# Antibody edits against a DUF4406 domain-containing protein

The antibody Fv in this series covers a largely helical surface of a DUF4406 domain-containing protein. Methionines form a hydrophobic patch on one side, next to a stretch where alanines sit among charged and polar side chains.

Target sequence: MIKLDPTKMYYLSHPCTSMGTMAENKNHEQECADDILGSQEGVSYRSRPWKNKIKLVRPLTLIPECMPGYEAMKRCMLILASCDAIVMCGDWKQSEGCKMELQAAKANGLEVLYYEQVVKD

Starting design: VH: EVQLVQSGAEVKKPGASVKVSCKASGYTIADYATHWVRQAPGQGLEWIGYIVAGFGHTTYRRKFQGRVTMTADTSTSTVYMELSSLRSEDTAVYYCARGHPFKWSSGFDYWGQGTLVTVSS VL: DVQVTQSPSSLSASVGDRVTITCRSSQSLTEYDGDNQLSWYLHKPGKAPQLLIYEASNRASGVPDRFSGSGSGTDFTLTISSLQPEDFATYYCQQSYGGPLTFGQGTKVEIK

This is the structural model for those sequences.
Amino acid sequence: MIKLDPTKMYYLSHPCTSMGTMAENKNHEQECADDILGSQEGVSYRSRPWKNKIKLVRPLTLIPECMPGYEAMKRCMLILASCDAIVMCGDWKQSEGCKMELQAAKANGLEVLYYEQVVKD
Amino acid sequence: EVQLVQSGAEVKKPGASVKVSCKASGYTIADYATHWVRQAPGQGLEWIGYIVAGFGHTTYRRKFQGRVTMTADTSTSTVYMELSSLRSEDTAVYYCARGHPFKWSSGFDYWGQGTLVTVSS
Amino acid sequence: DVQVTQSPSSLSASVGDRVTITCRSSQSLTEYDGDNQLSWYLHKPGKAPQLLIYEASNRASGVPDRFSGSGSGTDFTLTISSLQPEDFATYYCQQSYGGPLTFGQGTKVEIK
């Protein structure tokens, strides 16, 4: 398991509307975030969230559902550019949005991480 | 037939700006990335950055950050690159090139003819 | 930044010769899906660059069979099986794996 740096911002890339409903994808994204925080912060990550040190940026929770898809992507790209790393989560290989985020992250020099690298076995 | 046609050669003084146009035909620029690459005299190819015209996403190589701006006008099928605060070392042929929006391993399949920008006192 | 270095910097050859150009990367260019993030271009003075090979080994549309690419990871090769008069040019490899996109320094293929 790779240990995340508490001084860095980590962009969580997860499908939004591909591979299921938006509600299903938001639930799966929440599970990914919980797994990451549980692995990195320990058992108290939920009960004592003010002690959490990992800066996990979660665009699915930051972008309004009513926003048009092209504007949502534009905002996600701006948020991504301010981060230090990207974490690829969910069935991202089947998502054009996630693949665009990955290419932009590489072009901006972000560290590229995968869910499996940052959670416990 | 896919074609990229660039604006003509320019002669500029140090400190000026230049704006190069790249007019596309035979495809919809909103569906692609447009990259800019330059070649200084006697030098190799140097990547500057790209724009995804469909939602205006841009990423610039760090050495050009703050001096380069890329824009697109989808109604005229034209991409622009503006380089400010010109120096003599910016003398080069500037190319626009088409790439896949998220599968960059596909390479740059169509290129403009190039625009010579000469910066001299 | 990911750097790619070509060898040789120049070579002289005759029509009909087999030409081999190598490209070496500072890190692996193999992506999560197994694709090699390397392309080859041909460039003649006064003309736009032309894509020859993408993903290390796939010929671009309209590129003759005499051009072939191979390699994976950090070491890649462009081969011209029988050099033709129109093949005298400068060749560039280009990585698309990460950071700024970077080109090799070029290999000039000249008439002997």
């Amino acid at each position: 398991m790779i240990k995340l740096d508490p001084t860095k911002m980590y962009y969580l890339s997860h499908p939004c509307t591909s591979m299921g409903t938006m509600a299903e994808n938001k639930n799966h994204e929440q599970e990914c975030a919980d797994d990451i925080l549980g692995s990195q912060e320990g058992v108290s990550y939920r009960s004592r969230p003010w002690k959490n040190k990992i800066k996990l940026v979660r665009p699915l929770t930051l972008i309004p559902e009513c926003m048009p898809g092209y504007e949502a992507m534009k905002r996600c790209m701006l948020i991504l550019a301010s981060c230090d790393a990207i974490v690829m989560c969910g069935d991202w290989k089947q998502s054009e949005g996630c693949k665009m985020e990955l290419q932009a992250a590489k072009a901006n020099g972000l560290e590229v991480l995968y869910y499996e690298q940052v959670v416990k076995d | 037939e896919v074609q990229l046609v660039q604006s003509g050669a320019e002669v500029k003084k140090p400190g000026a700006s230049v704006k190069v146009s790249c007019k596309a035909s035979g495809y919809t620029i909103a569906d692609y990335a447009t990259h800019w690459v330059r070649q200084a005299p006697g030098q190799g190819l140097e990547w500057i950055g790209y724009i995804v015209a469909g939602f205006g996403h841009t990423t610039y190589r760090r050495k050009f950050q703050g001096r380069v701006t890329m824009t697109a006008d989808t109604s005229t099928s034209t991409v622009y690159m503006e380089l400010s605060s010109l120096r003599s070392e910016d003398t080069a042929v500037y190319y626009c090139a088409r790439g896949h929006p998220f599968k960059w391993s596909s390479g740059f399949d169509y290129w403009g003819q190039g625009t010579l920008v000469t910066v001299s006192s | 930044d990911v750097q790619v270095t070509q060898s040789p910097s120049s070579l002289s050859a005759s029509v009909g010769d087999r030409v081999t150009i190598t490209c070496r990367s500072s890190q692996s260019l193999t992506e999560y899906d197994g694709d090699n993030q390397l392309s080859w271009y041909l460039h003649k003075p006064g003309k736009a660059p032309q894509l020859l090979i993408y993903e290390a080994s796939n010929r671009a549309s309209g590129v003759p069979d005499r051009f072939s690419g191979s390699g994976s990871g950090t070491d890649f090769t462009l081969t011209i099986s029988s050099l033709q008069p129109e093949d005298f040019a400068t060749y560039y490899c280009q990585q698309s794996y990460g950071g700024p996109l970077t080109f090799g320094q070029g290999t000039k293929v000249e008439i002997k």

All structures and outcomes are computed rather than measured, with each effect resting on how a structure prediction model rates the interface. Binder residues carry H: for the heavy chain or L: for the light chain, and target residues have no prefix. Numbering is sequential along each chain.

## Design 1: L:P100L

Leucine replaces a CDR-L3 proline that has no consistent contact with the target. Predicted affinity falls sharply relative to the starting design. The variant cannot be placed reliably, so contacts offer no explanation. Proline restricts the backbone, and it may hold this loop in shape.

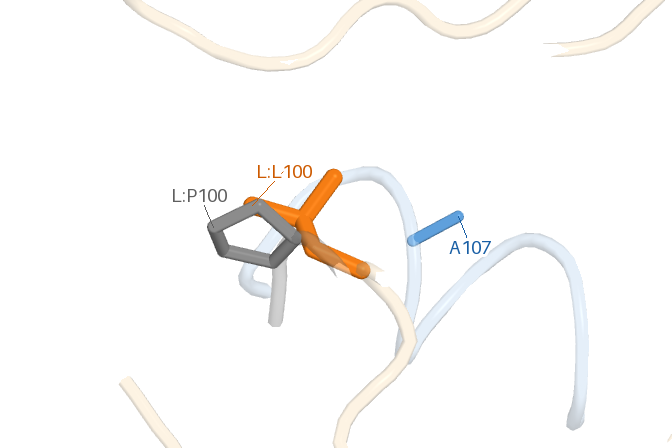
L:P100L near target A107, with the old side chain in gray, the new one in orange and target residues in blue. Only one of the repeated predictions is pictured each time, with dashes for its possible hydrogen bonds; the description keeps to bonds found in a majority of the models.

## Design 2: L:G99T

The neighboring glycine, whose backbone hydrogen bonds to the backbone of K106, becomes threonine. The result is a large fall in predicted affinity from the start, with no dependable binding arrangement. Such a bond requires the two chains to come close, and a branched side chain probably crowds that approach.

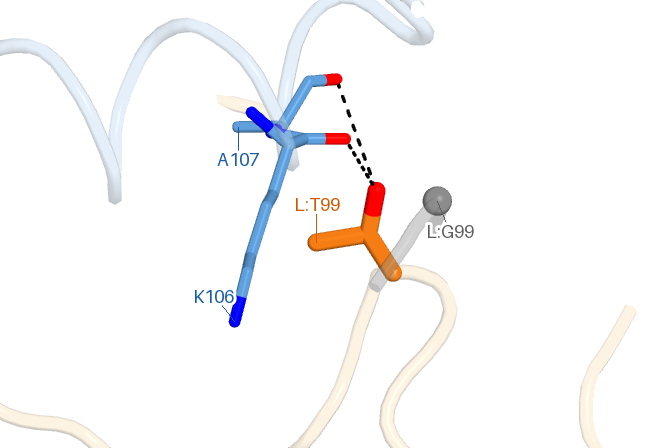
L:G99T beside target K106 and A107.

## Design 3: H:W104L

In CDR-H3, a tryptophan resting against Q103 and A107 is exchanged for leucine. Compared with the start, predicted affinity falls steeply, and the antibody's placement becomes uncertain. Leucine is hydrophobic but much smaller, so the starting interface may depend on the broad surface of the tryptophan.

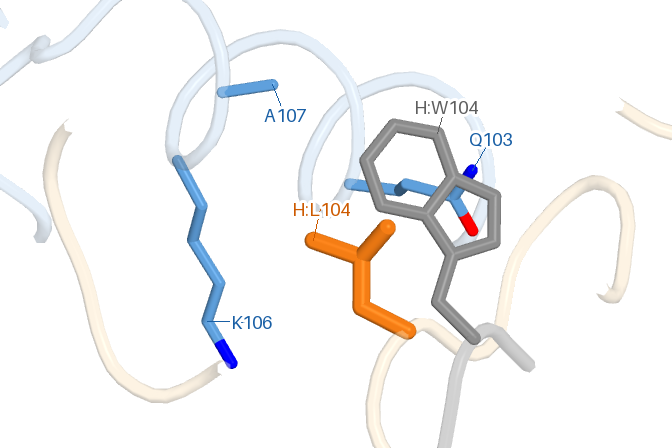
H:W104L with target Q103, K106 and A107.

## Design 4: L:E31Y

This edit puts tyrosine in place of the CDR-L1 glutamate that forms a salt bridge with K106. Predicted affinity falls far below that of the start, and no convincing complex emerges. Tyrosine can form hydrogen bonds but has no negative charge to pair with lysine. The missing charge is a likely cause, though added bulk could contribute.

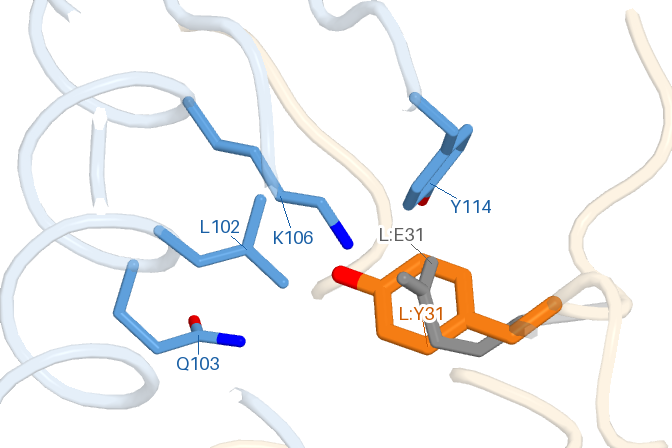
L:E31Y laid onto the earlier design's pose, with target L102, Q103, K106 and Y114.

## Design 5: H:F102Q

H:F102 in CDR-H3 lies against E96, K99 and M100, and here it becomes glutamine. Predicted affinity falls from its starting level, leaving the binding geometry unclear. A phenyl ring can cover methionine and the carbon stems of charged residues, which a polar amide probably does less well.

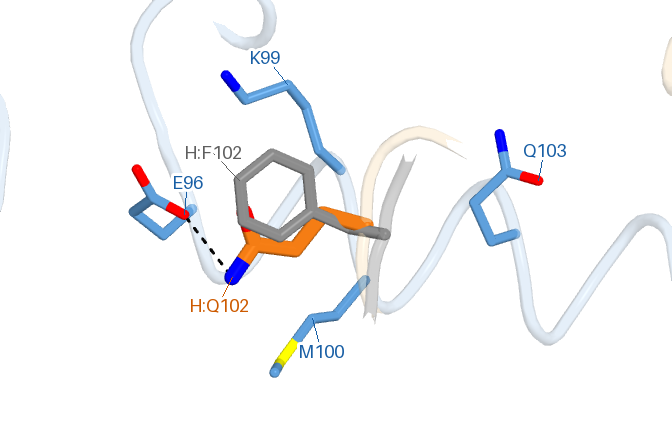
H:F102Q among target E96, K99, M100 and Q103.

## Design 6: H:F102D

Aspartate now replaces the same ring beside E96, K99 and M100. This time predicted affinity falls a long way from the start, again without a reliable pose. Pairing with K99 might seem plausible, but E96 could repel the acid, and burying a charge against M100 would be costly.

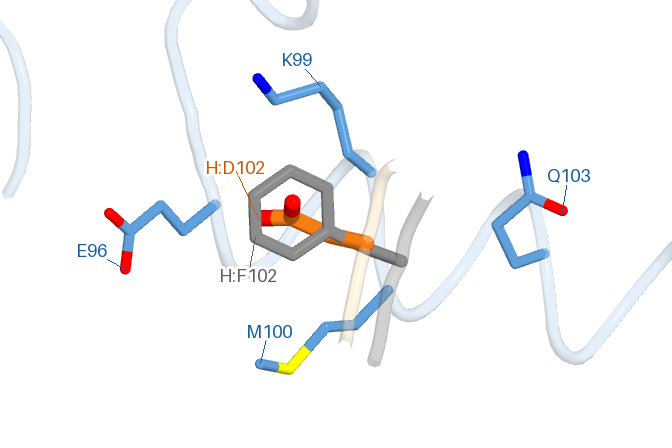
H:F102D with target E96, K99, M100 and Q103.

## Design 7: H:F102V

Valine is the next substitute for the phenylalanine touching E96, K99 and M100. Against the start, predicted affinity falls heavily, and the model finds no trustworthy placement. Hydrophobicity alone appears insufficient. Valine may lack the ring's reach while adding awkward bulk close to the loop backbone.

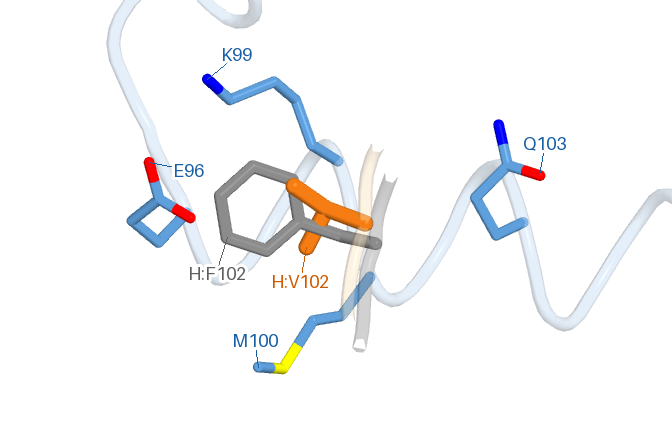
H:F102V facing target E96, K99, M100 and Q103.

## Design 8: L:G99Y

The glycine bonded to the K106 backbone becomes tyrosine. Predicted affinity falls far short of the starting design's, with no settled complex to inspect. Two very different side chains give the same result here, suggesting that the loop needs either glycine's small size or the backbone angles it permits.

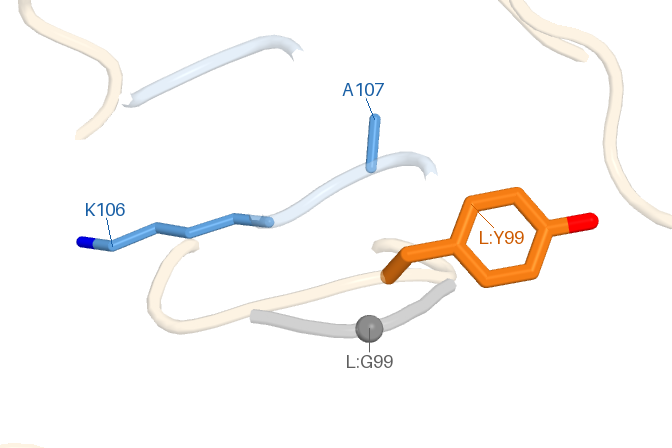
L:G99Y next to target K106 and A107.

## Design 9: H:W104Y

Tyrosine takes the place of the tryptophan lying on Q103 and A107. A large fall in predicted affinity follows, so the start remains the best design so far. The pose is too uncertain to give a reason. An aromatic ring is apparently not enough in this setting, perhaps because tyrosine covers less surface or leaves its hydroxyl without a partner.

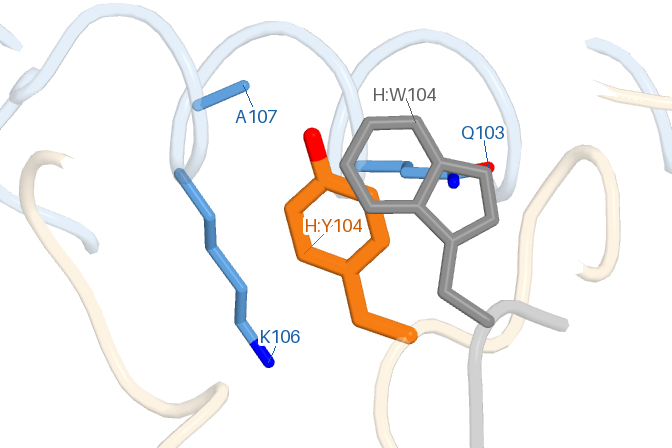
H:W104Y alongside target Q103, K106 and A107.

## Design 10: L:G98R

A CDR-L3 glycine that only grazes K106 becomes arginine. Predicted affinity rises, making this the best design so far, and L:G98R is carried forward.

The arginine lies against K106 and V112, while the backbone hydrogen bond from L:Y97 to K106 is lost. Its positive charge also comes close to that of K106. The added packing from its long side chain probably outweighs both costs, a reminder that charge alone can be a poor guide.

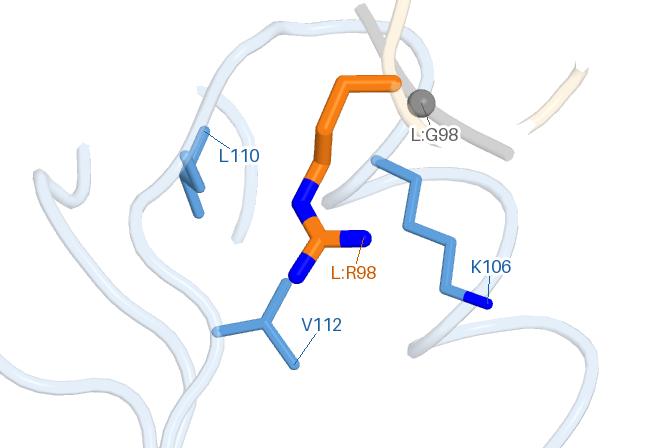
L:G98R with target K106, L110 and V112.

## Design 11: L:G99T

With L:R98 next door, threonine again replaces the glycine that hydrogen bonds to the K106 backbone. Predicted affinity falls sharply from design 10, and the antibody has no well-defined position. The arginine's extra contacts do not seem to relieve the need for glycine here.

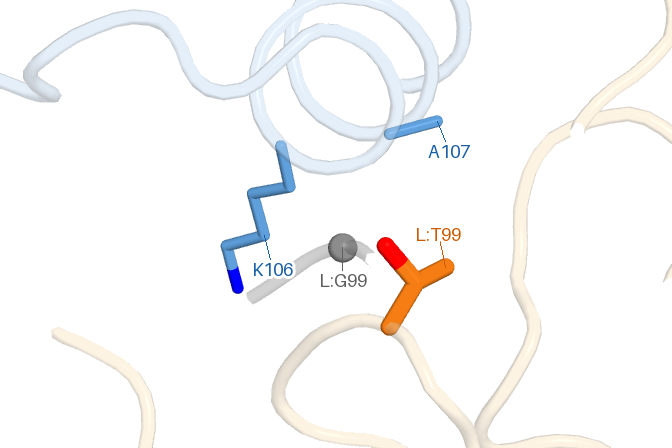
L:G99T shown with target K106 and A107.

## Design 12: H:W104L

The tryptophan against Q103 and A107 becomes leucine again, now in the presence of L:R98. Predicted affinity is essentially unchanged, and design 10 stays the best design so far.

Leucine keeps both contacts, while the rest of the interface adjusts. H:F102 gains a backbone hydrogen bond to Q103, L:Y32 meets Q117, and L:R98 hydrogen bonds to the L110 backbone, its charge no longer close to K106. In exchange, H:F55 loses contact with M77 and H:T59 loses a hydrogen bond to N108. Since only L:G98R separates this variant from design 3, the arginine appears to make the interface less dependent on tryptophan.

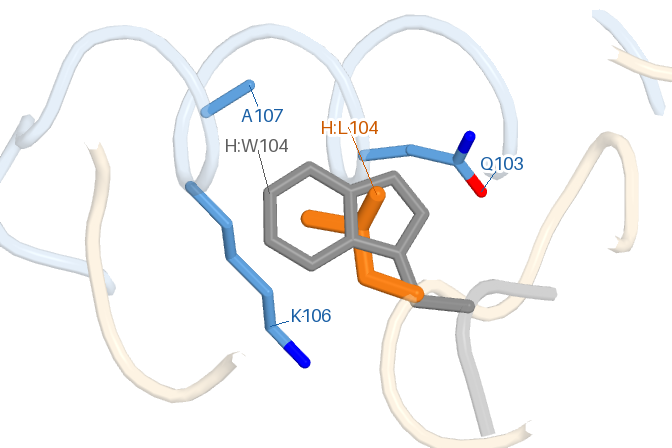
H:W104L beside target Q103, K106 and A107.

## Design 13: H:H57Y, H:F102G and H:W104F

Three edits come together. The CDR-H2 histidine touching M77 becomes tyrosine, the phenylalanine on E96, K99 and M100 becomes glycine, and the tryptophan on Q103 and A107 becomes phenylalanine. Predicted affinity rises over design 10, and all three pass into the best design so far.

H:Y57 reaches A104 as well as M77, while H:G102 merely brushes K99, M100 and Q103. H:F104 rests on Q103 and makes a backbone hydrogen bond to it. Glycine may let CDR-H3 settle in a way that glutamine, aspartate and valine cannot, although those were tried with different neighbors. This comparison cannot credit any single edit.

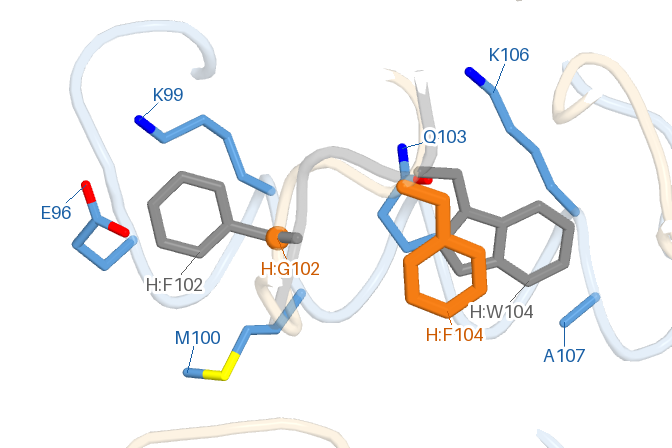
H:F102G and H:W104F with target E96, K99, M100, Q103, K106 and A107.

## Design 14: H:P101E

Glutamate replaces the CDR-H3 proline that sits against M100. Relative to design 13, predicted affinity falls greatly, and no credible pose remains. The edit probably puts a charge against the methionine patch, and it may also loosen a loop that now has a flexible glycine at the next position.

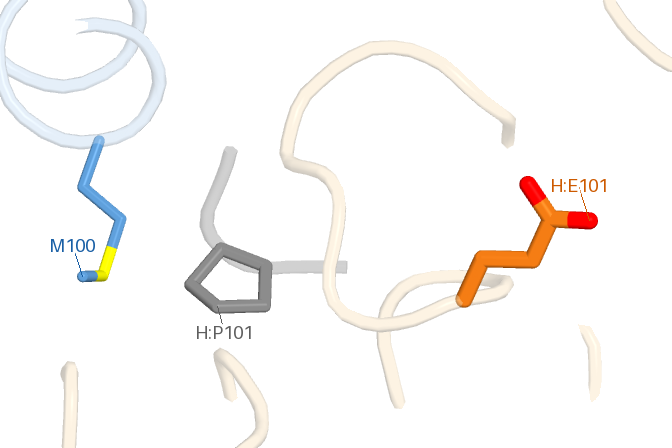
H:P101E near target M100.

## Design 15: L:R98D

The arginine lying on K106 and V112, near the lysine's positive charge, becomes aspartate. Predicted affinity falls far below design 13, with no placement firm enough to show new contacts. Although aspartate offers the complementary charge, it is probably too short to reproduce the packing. Reach seems to matter more than charge matching here.

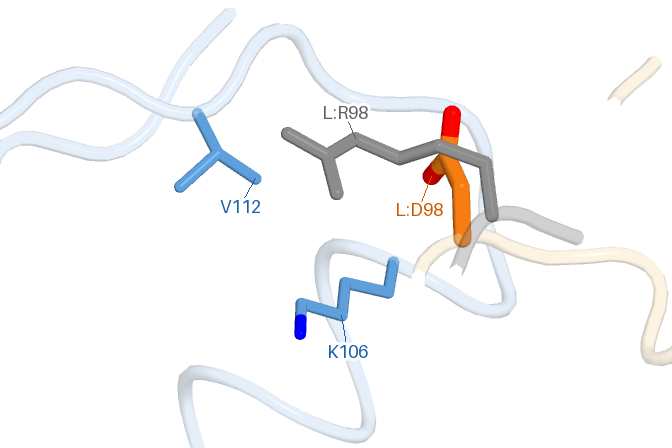
L:R98D with target K106 and V112.

## Design 16: H:Y57H

The tyrosine contacting M77 and A104 returns to histidine. Predicted affinity rises above design 13, and the edit is kept. Histidine touches only M77, so the contacts do not explain the gain, though the smaller ring may fit more comfortably. The reversal does indicate that the advance over design 10 comes from H:F102G and H:W104F, whose separate effects remain unknown.

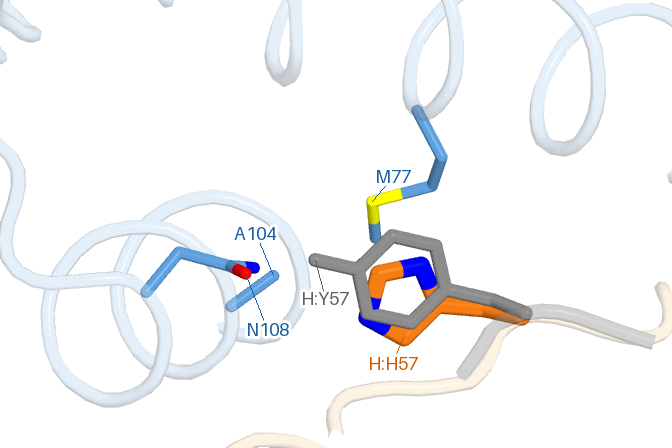
H:Y57H with target M77, A104 and N108.

## The final design

Design 16 is the best overall, with predicted affinity far above that of the start. It carries L:G98R, H:F102G and H:W104F, and its interface is modelled with confidence.

Final sequence: VH: EVQLVQSGAEVKKPGASVKVSCKASGYTIADYATHWVRQAPGQGLEWIGYIVAGFGHTTYRRKFQGRVTMTADTSTSTVYMELSSLRSEDTAVYYCARGHPGKFSSGFDYWGQGTLVTVSS VL: DVQVTQSPSSLSASVGDRVTITCRSSQSLTEYDGDNQLSWYLHKPGKAPQLLIYEASNRASGVPDRFSGSGSGTDFTLTISSLQPEDFATYYCQQSYRGPLTFGQGTKVEIK

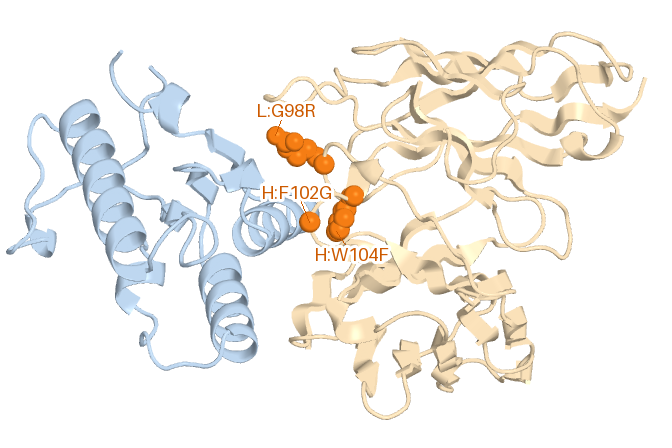
The whole final complex, with the target in pale blue, the binder in pale orange and side chains that differ from the start as orange spheres.

## What this target wants from a binder

The predictions favor a light chain gathered around K106. Glutamate at L:31 supplies a salt bridge to it and a hydrogen bond to Y114. Glycine at L:99 allows the backbones to pair, and a long arginine at L:98 covers K106 and V112. Nearby, L:Y32 lies against Y114 and Q117.

On the heavy chain, the favored design meets the methionine patch with rings. H:F55 contacts Y70, M73, K74, M77 and M100, H:P101 touches M100, and histidine is preferred to tyrosine at H:57 beside M77. H:T59 adds contact with A107 and a hydrogen bond to N108. The roles of H:F55, H:T59 and L:Y32 rest on modelled contacts alone, since none is edited. In CDR-H3, the predictions favor glycine at H:102 together with phenylalanine at H:104, set against Q103.

They argue against adding a side chain at L:99, trading the L:31 acid for tyrosine, replacing L:P100 with leucine, or placing acids at L:98, H:101 or H:102. In the starting design, they also disfavor glutamine or valine at H:102 and tyrosine at H:104. Leucine at H:104 is tolerated only once L:R98 is present, so each side chain is best judged together with the rest of the interface.